The nanobody in this exercise covers a patch made of a helix, a short strand and the nearby loops on phenylacetic acid degradation protein B from Gemmatimonadota.

Target sequence: MGHLSGEYLYEIFARQKREDRLEHIGTISAPNAALARAYAWQTYDEQKWFEMVVAPREAFEAVNRDEEPFTLSPAEAR

Starting nanobody: QVQLQESGGGSVQPGGSLTLSCAASGYTSSNYIIGWFRQAPGKENEGVAAIVTKNGYPTYADSVKGRFTISRDNAKDTVYLRMNSLKPEDTAIYYCASPDPNRRGRLRFDYWGQGTQVTVSS

The two are predicted to dock like this:
């Protein structure tokens, strides 16, 4: 049957403690920001996060390379 | 094992209302997503609305904003799609669906109900 496919890539940043820096923890794809937020939270729900944010990959601009800013693994692309 | 079952479909005149239900079972967590999709004859499957069951966070396709409301009753493990101001263009088979909670990477809806027909005709 049909699917609601993830059209856009979102990079996920999170920290476990208030004093930590936000670090990139993975990439997901979702059809819009609202579902990206929900899916990121579901996907990484086995850890306790003080803060988690998502950013669309399209918002990143390369500084020193012409290729994509993040390397996708099969898990991240799924 | 996750199972989804829709109900509440039927025929209605333009401007009418219907409420669809999606009964969910087999989840081990309250942290899952339910989406409603529809497919009209000769058209591609279209996402209509989705909700995160843990916190009730909803999202809608532009074509149904302001007319459809998605909601969840945690006590009944049921998600509702209240459809108001129905138009002939809303005629379709409606499905509820959910991702496998163990899936990573791309959001995909792995579990699907059997579908319920909604017909809006003048």
């Amino acid at each position: 049957m049909g699917h609601l496919s993830g059209e856009y890539l979102y990079e996920i940043f999170a920290r476990q403690k208030r004093e930590d820096r936000l670090e990139h923890i993975g990439t997901i794809s979702a059809p819009n920001a609202a579902l990206a937020r929900a899916y990121a939270w579901q996907t990484y729900d086995e850890q306790k996060w003080f803060e988690m944010v998502v950013a669309p990959r399209e918002a990143f601009e390369a500084v020193n390379r012409d290729e994509e800013p993040f390397t996708l693994s099969p898990a991240e692309a799924r | 094992q996750v199972q989804l079952q829709e109900s509440g479909g039927g025929s209605v005149q333009p401007g009418g209302s219907l409420t669809l239900s999606c009964a969910a079972s087999g989840y081990t967590s309250s942290n899952y997503i339910i989406g409603w999709f529809r497919q009209a004859p000769g058209k591609e499957n279209e996402g209509v609305a989705a909700i995160v069951t843990k916190n009730g966070y909803p999202t809608y396709a532009d074509s149904v904003k302001g007319r459809f409301t998605i909601s969840r009753d945690n006590a009944k493990d049921t998600v509702y799609l209240r459809m108001n101001s129905l138009k002939p263009e809303d005629t379709a088979i409606y499905y509820c669906a959910s991702p496998d909670p163990n899936r990573r990477g791309r959001l995909r809806f792995d579990y699907w109900g059997q579908g319920t027909q909604v017909t809006v005709s003048s």

The target's helix runs from about Ala34 to Gln42, with Asp45 just beyond it, and its strand spans Ile28 to Ala30. Numbering is sequential along each chain, and all mutations are in the nanobody's binding loops, CDR1 to CDR3. Every structure and every change in binding here is computed rather than measured. Each mutant is compared with the parent, the best design so far.

## Mutant 1: Y32F, A50R, D100P

These mutations remove a hydroxyl in CDR1, add a long cation in CDR2 and stiffen CDR3. The starting nanobody has no reliable placement, so its contacts are unknown. The predicted verdict is detrimental. The mutant cannot be placed either, leaving the drop unexplained.

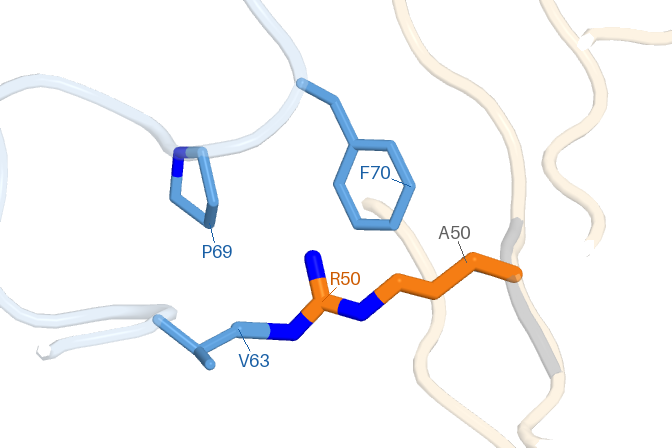
A50R with target Val63, Pro69 and Phe70, the old binder overlaid on the new pose; in close-ups, old side chains are gray, new ones orange and target residues blue. Here and below, any dashes link polar atoms that lie close in one sampled model; the text follows the consensus of the predictions, so the two can differ.

## Mutant 2: N31R, R103Q

Again from the unplaced start, CDR1 gains an arginine and CDR3 loses one. The predicted consequence is stronger binding, and this becomes the parent.

A defined pose appears. The nanobody's Arg31 lies against target Trp41 and Asp45 and hydrogen-bonds to the backbone of Trp41, Tyr44 and Asp45. Its Gln103 rests against and hydrogen-bonds to target Tyr39. Arginine may suit the carbonyls exposed at the helix end, though either mutation could be responsible.

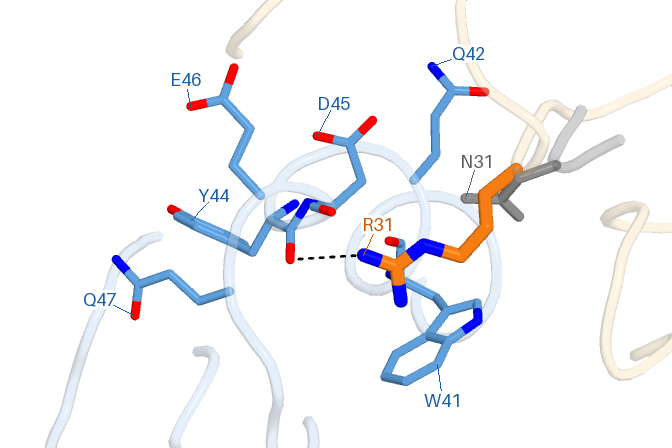
N31R with target Trp41, Gln42, Tyr44 and Asp45.

## Mutant 3: R31M, A50W

R31M replaces the arginine at the target's helix end, and A50W enlarges a CDR2 residue that only grazes target Leu35. Together they are expected to weaken binding.

Met31 finds no lasting contact, Trp50 leans on Leu35, and the pose shifts. The nanobody's Ser29 and Ile33 lose hydrogen bonds to target Asp45 and Gln42, respectively. The new hydrophobic contact apparently cannot repay the polar losses.

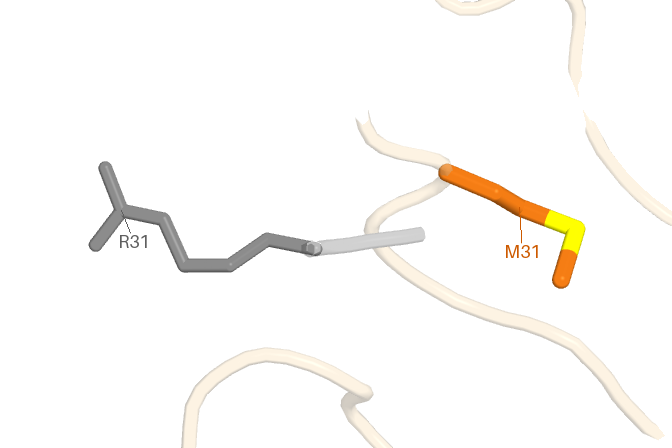
R31M, with the old binder overlaid on the new pose and no target residue near enough to draw.

## Mutant 4: Y32P, N55Q, T59Q

In the parent, Tyr32 of CDR1 brushes target Gln42, while Asn55 and Thr59 of CDR2 rest on target Trp41 and Ala34. The mutant is a weaker predicted binder, with no trustworthy pose. Proline may distort CDR1, or the longer glutamines may crowd the helix.

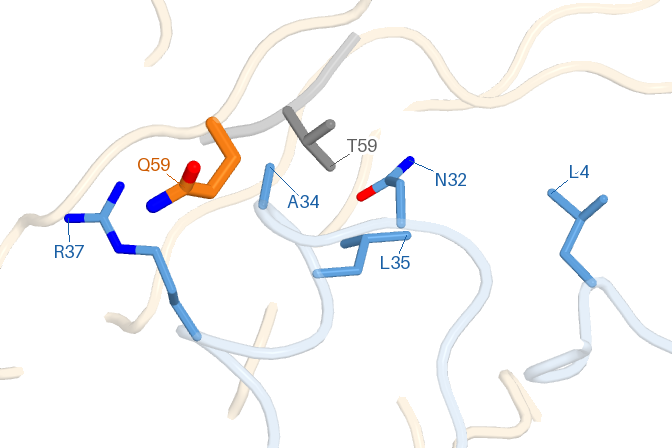
T59Q with target Ala34, Leu35 and Arg37.

## Mutant 5: S29G, K54G

The nanobody's Ser29 (CDR1) hydrogen-bonds to target Asp45, and its Lys54 (CDR2) skims target Trp41. Removing both side chains is binding-neutral in the model, and the parent stays. Gly29 loses the bond, while Gly54 still skims Trp41. Neither side chain seems to contribute much in this pose.

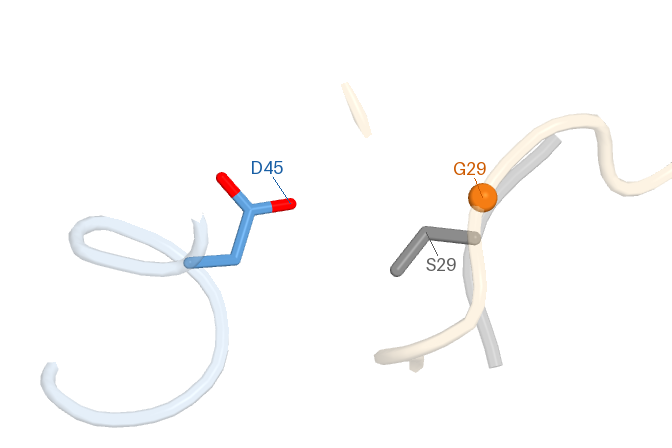
S29G with target Asp45.

## Mutant 6: R31Y, Y57W, Q103M

These mutations replace Arg31 at the target's helix end, CDR2's Tyr57 at the fringe of target Arg37, and Gln103 on target Tyr39. Predicted binding is down, and the placement becomes uncertain. Tyrosine cannot reproduce arginine's spread of hydrogen-bond donors, which is one possible cause among the three changes.

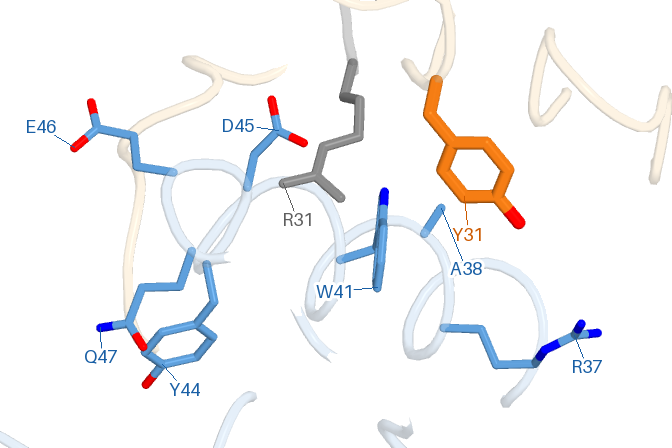
R31Y with target Trp41, Tyr44 and Asp45.

## Mutant 7: I33W, K54F

Ile33 in CDR1 nestles among target Ala38, Tyr39 and Gln42, its backbone bonding to Gln42, while Lys54 only skims target Trp41. The double aromatic substitution is predicted to be detrimental. No clear pose emerges, perhaps because tryptophan overfills a space that fits isoleucine.

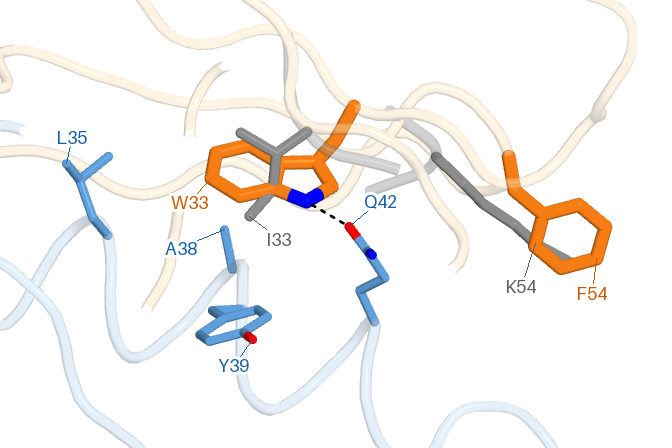
I33W and K54F with target Leu35, Ala38, Tyr39 and Gln42.

## Mutant 8: R31N, V52I, P99Y

Arg31 at the helix end reverts to asparagine. CDR2's Val52 sits against target Ala38 and Trp41, and CDR3's Pro99 lightly meets target Gln42. The computed consequence is much weaker binding, without a dependable pose. Extra bulk against the helix, or a CDR3 reshaped by losing proline, could be to blame.

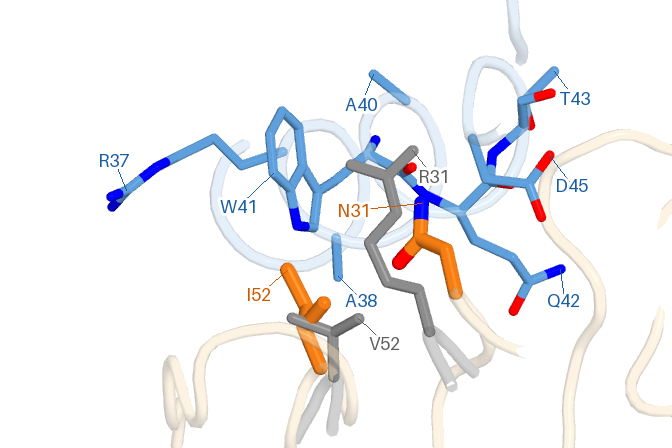
R31N and V52I overlaid on the parent's pose, with target Ala38, Trp41, Gln42 and Asp45.

## Mutant 9: Y57N, G105A

The parent's Tyr57 is marginal to target Arg37. Its Gly105, in CDR3, pairs backbone to backbone with target Ser29 and also hydrogen-bonds to target Tyr39. These mutations sharply weaken predicted binding and leave the pose unresolved. Glycine permits close approach and unusual backbone angles, so even a methyl group might disrupt the pairing.

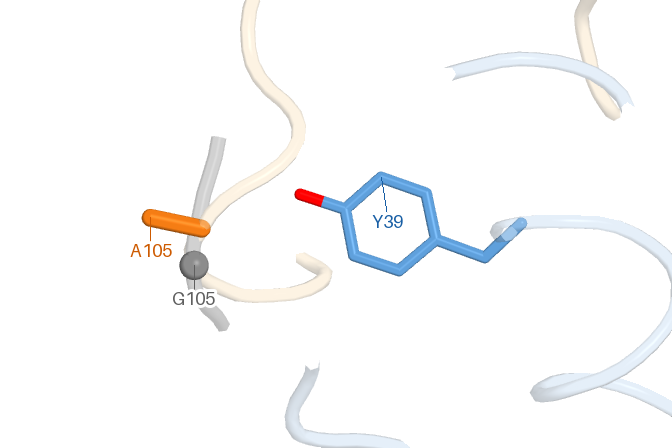
G105A overlaid on the parent's pose, with target Tyr39.

## Mutant 10: S29M, R106L, L107T

The nanobody's Ser29 bonds to target Asp45. In CDR3, Arg106 forms a salt bridge with target Glu7, and Leu107 pairs with the backbone of target Ser29 while covering Ala30, Leu35 and Tyr39. The mutant is modelled as a far weaker binder and cannot be placed reliably. Giving up both a charge pair and hydrophobic cover probably loosens CDR3.

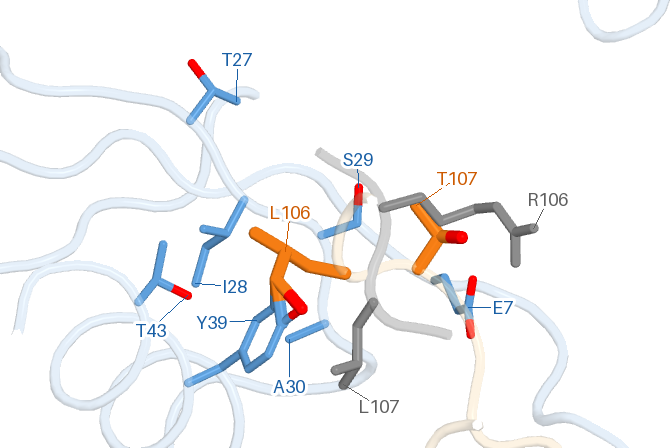
R106L and L107T with target Glu7, Ser29, Ala30 and Tyr39.

## Mutant 11: A50Y, R104N

Ala50 grazes target Leu35, and CDR3's Arg104 lies against target Thr43. This pair is expected to hinder binding severely, and no convincing pose results. All three large replacements for Ala50 have accompanied a decline, suggesting limited room, although none comes alone.

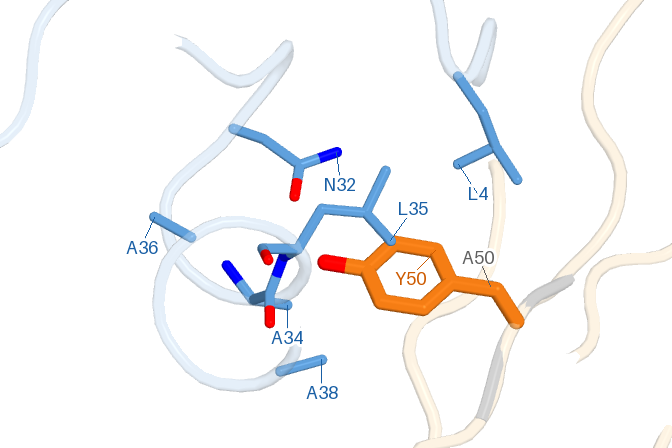
A50Y overlaid on the parent's pose, with target Asn32, Ala34, Leu35 and Ala38.

## Mutant 12: N55T, Y57A, G105A

The parent's Asn55 rests on target Trp41, its Tyr57 borders target Arg37, and its Gly105 bonds to target Ser29 and Tyr39. The prediction has binding down, with placement uncertain. As in mutant 9, both the glycine and the ring at 57 are gone, so their effects cannot be separated.

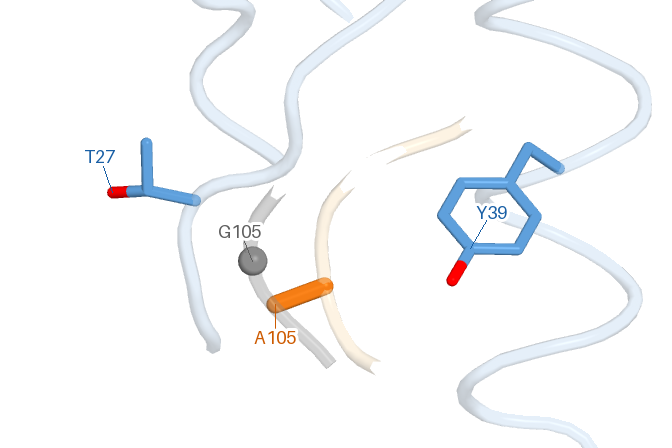
G105A with target Thr27 and Tyr39.

## Mutant 13: R31N, D100S, R106V

Here the nanobody gives up Arg31 at the helix end, CDR3's Asp100 at the edge of target Gln42, and Arg106, which pairs with target Glu7. The computed verdict is strongly detrimental, with no settled pose. As in mutant 10, losing the Glu7 salt bridge is a plausible contributor.

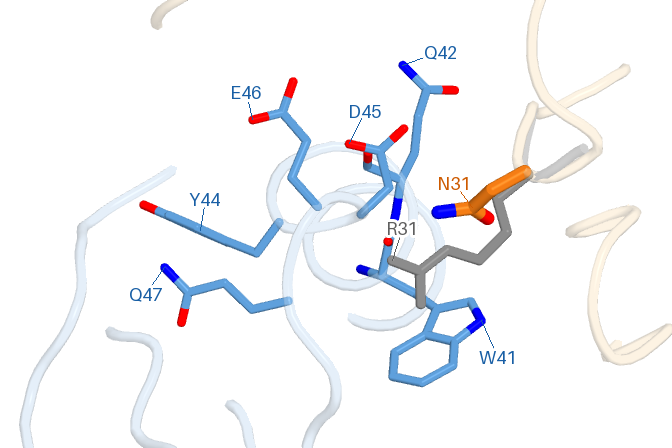
R31N overlaid on the parent's pose, with target Trp41, Gln42 and Asp45.

## Mutant 14: R31N, Y57F, D100G

Arg31 again leaves the helix end, while Tyr57 and Asp100 have only glancing contact with target Arg37 and Gln42. The modelled consequence is stronger binding, making this the new parent.

The pose shifts. Asn31 hydrogen-bonds to target Gln42 and Asp45, Phe57 settles against target Ala38 and Trp41, and Gly100 makes no lasting contact. The nanobody's Thr59 gains a bond to the backbone of target Ala34, while its Ser29 and Ile33 lose their bonds. Dropping the hydroxyl may let the ring at 57 sit closer to the helix. R31N also appears in two much weaker predicted binders, so its companions evidently matter.

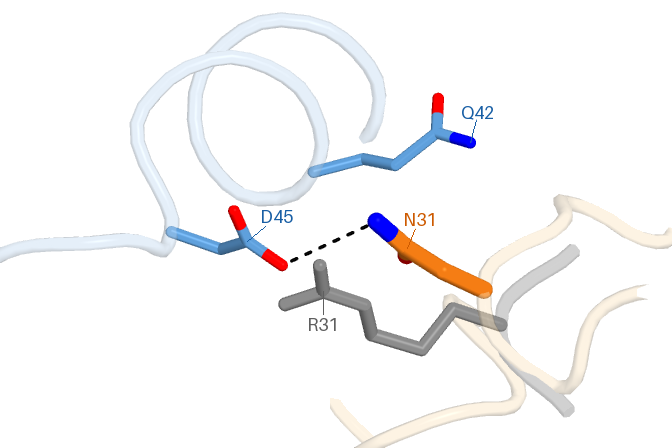
R31N with target Gln42 and Asp45, the old binder overlaid on the new pose.

## Mutant 15: S30R, R108I

Ser30 in CDR1 has no persistent target contact, and Arg108 in CDR3 just reaches target Glu7. The mutations strengthen predicted binding and are carried forward.

Arg30 still makes no lasting contact, whereas Ile108 lies against Glu7. A compact hydrophobic side chain may fit along the glutamate's carbon stem better than a loosely held arginine, though an indirect effect of S30R remains possible.

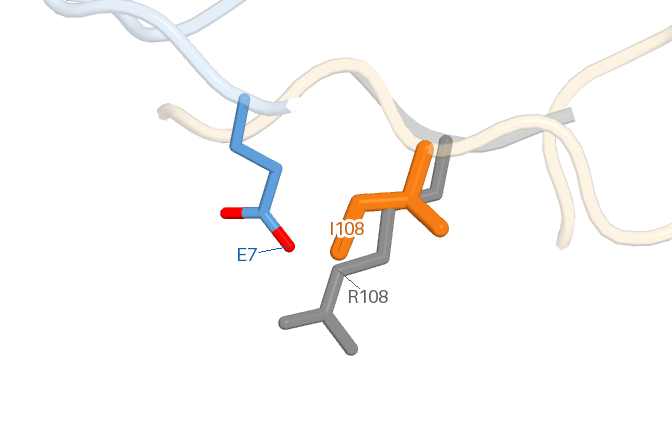
R108I with target Glu7.

## Mutant 16: T59S, L107V

Each mutation removes one carbon. The parent's Thr59 bonds to the backbone of target Ala34 and touches Ala34, Arg37 and Ala38. Its Leu107 pairs with target Ser29 and covers Ala30, Pro31, Leu35 and Tyr39. The mutant is a far weaker predicted binder.

Both backbone links survive, and Ser59 adds a hydrogen bond to Arg37. However, Ser59 loses Ala38 and Val107 no longer reaches Pro31 or Leu35. The nanobody's Gly105 and Ile108 also lose hold of target Tyr39 and Glu7. Extra hydrogen bonding apparently cannot replace a close nonpolar fit.

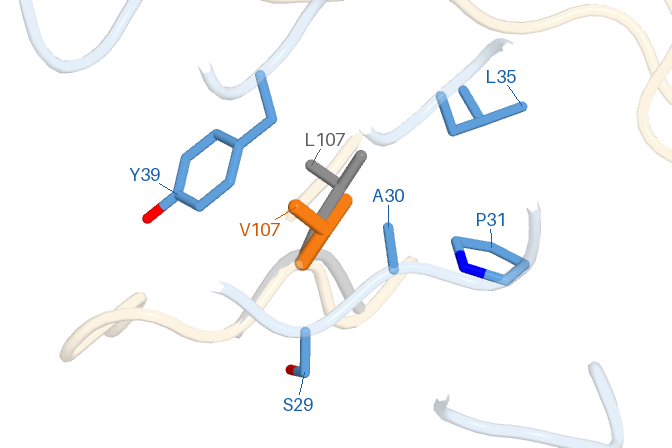
L107V with target Ser29, Ala30, Pro31, Leu35 and Tyr39.

## Mutant 17: I33T, T59Y

The nanobody's Ile33 sits among target Ala38, Tyr39 and Gln42, and its Thr59 fits against target Ala34, Arg37 and Ala38. Changing them is predicted to hinder binding greatly, and the pose becomes indeterminate. Threonine may be too small and polar at 33, or tyrosine too large at 59.

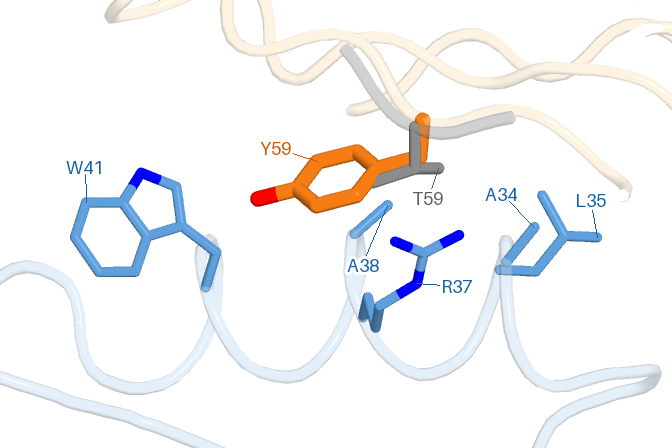
T59Y with target Ala34, Arg37 and Ala38.

## Mutant 18: N31R, Q103G

In this parent, Asn31 touches and hydrogen-bonds to target Gln42, while Gln103 now only brushes target Tyr39. Predicted binding is flat, so the parent stays.

Arg31 bonds to the Gln42 backbone and forms a salt bridge with target Asp45, and Gly103 still brushes Tyr39. Either polar residue seems workable at 31, and the side chain at 103 looks dispensable in this pose.

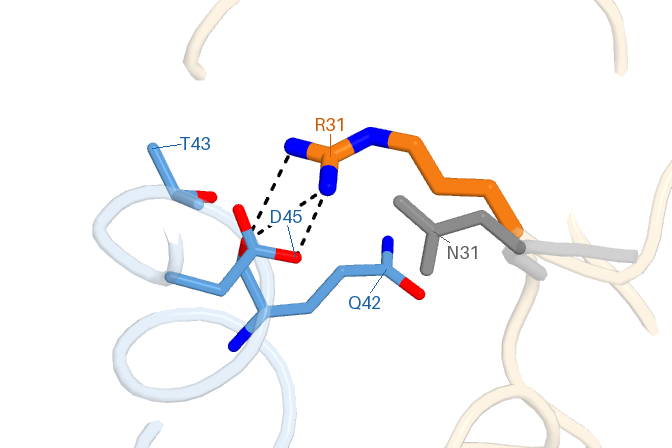
N31R with target Gln42, Thr43 and Asp45.

## What the predictions favor

The best design is mutant 15, which differs from the start by S30R, Y57F, D100G, R103Q and R108I. Its predicted binding is far better than the start's, although the modelled interface is only moderately certain.

Final nanobody: QVQLQESGGGSVQPGGSLTLSCAASGYTSRNYIIGWFRQAPGKENEGVAAIVTKNGFPTYADSVKGRFTISRDNAKDTVYLRMNSLKPEDTAIYYCASPGPNQRGRLIFDYWGQGTQVTVSS

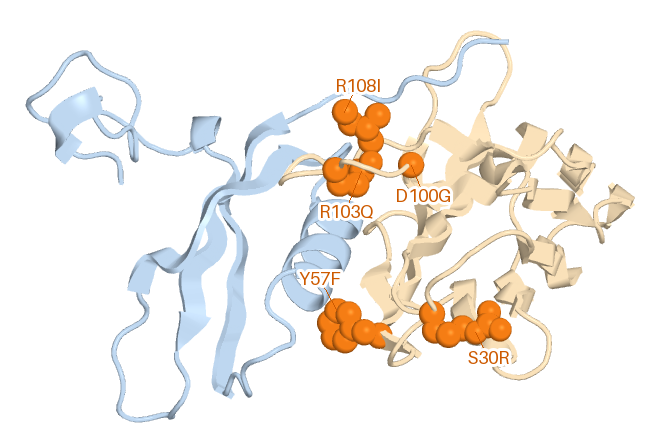
The final complex, with the target pale blue, the nanobody pale orange and side chains that differ from the start as orange spheres.

Along the target's strand, the predictions favor a CDR3 that pairs with the Ser29 backbone through Gly105 and Leu107. The leucine, with the nanobody's Phe109, also covers target Pro31 and Leu35. Beside target Glu7, they favor a cation at 106 and isoleucine at 108.

Against the target's helix, they favor closely fitted side chains: Ile33 and Val52 around Ala38, Phe57 on Trp41, and Thr59 on Ala34. The helix end suits polar partners, with asparagine or arginine at 31 for target Gln42, and Lys54 now forming a salt bridge with target Asp45.

Because every mutant combines changes, the cautions are inferences. The predictions argue against bulk at nanobody position 50, resizing 33 or 59, adding a side chain at 105, removing the charge at 106 and shortening Leu107.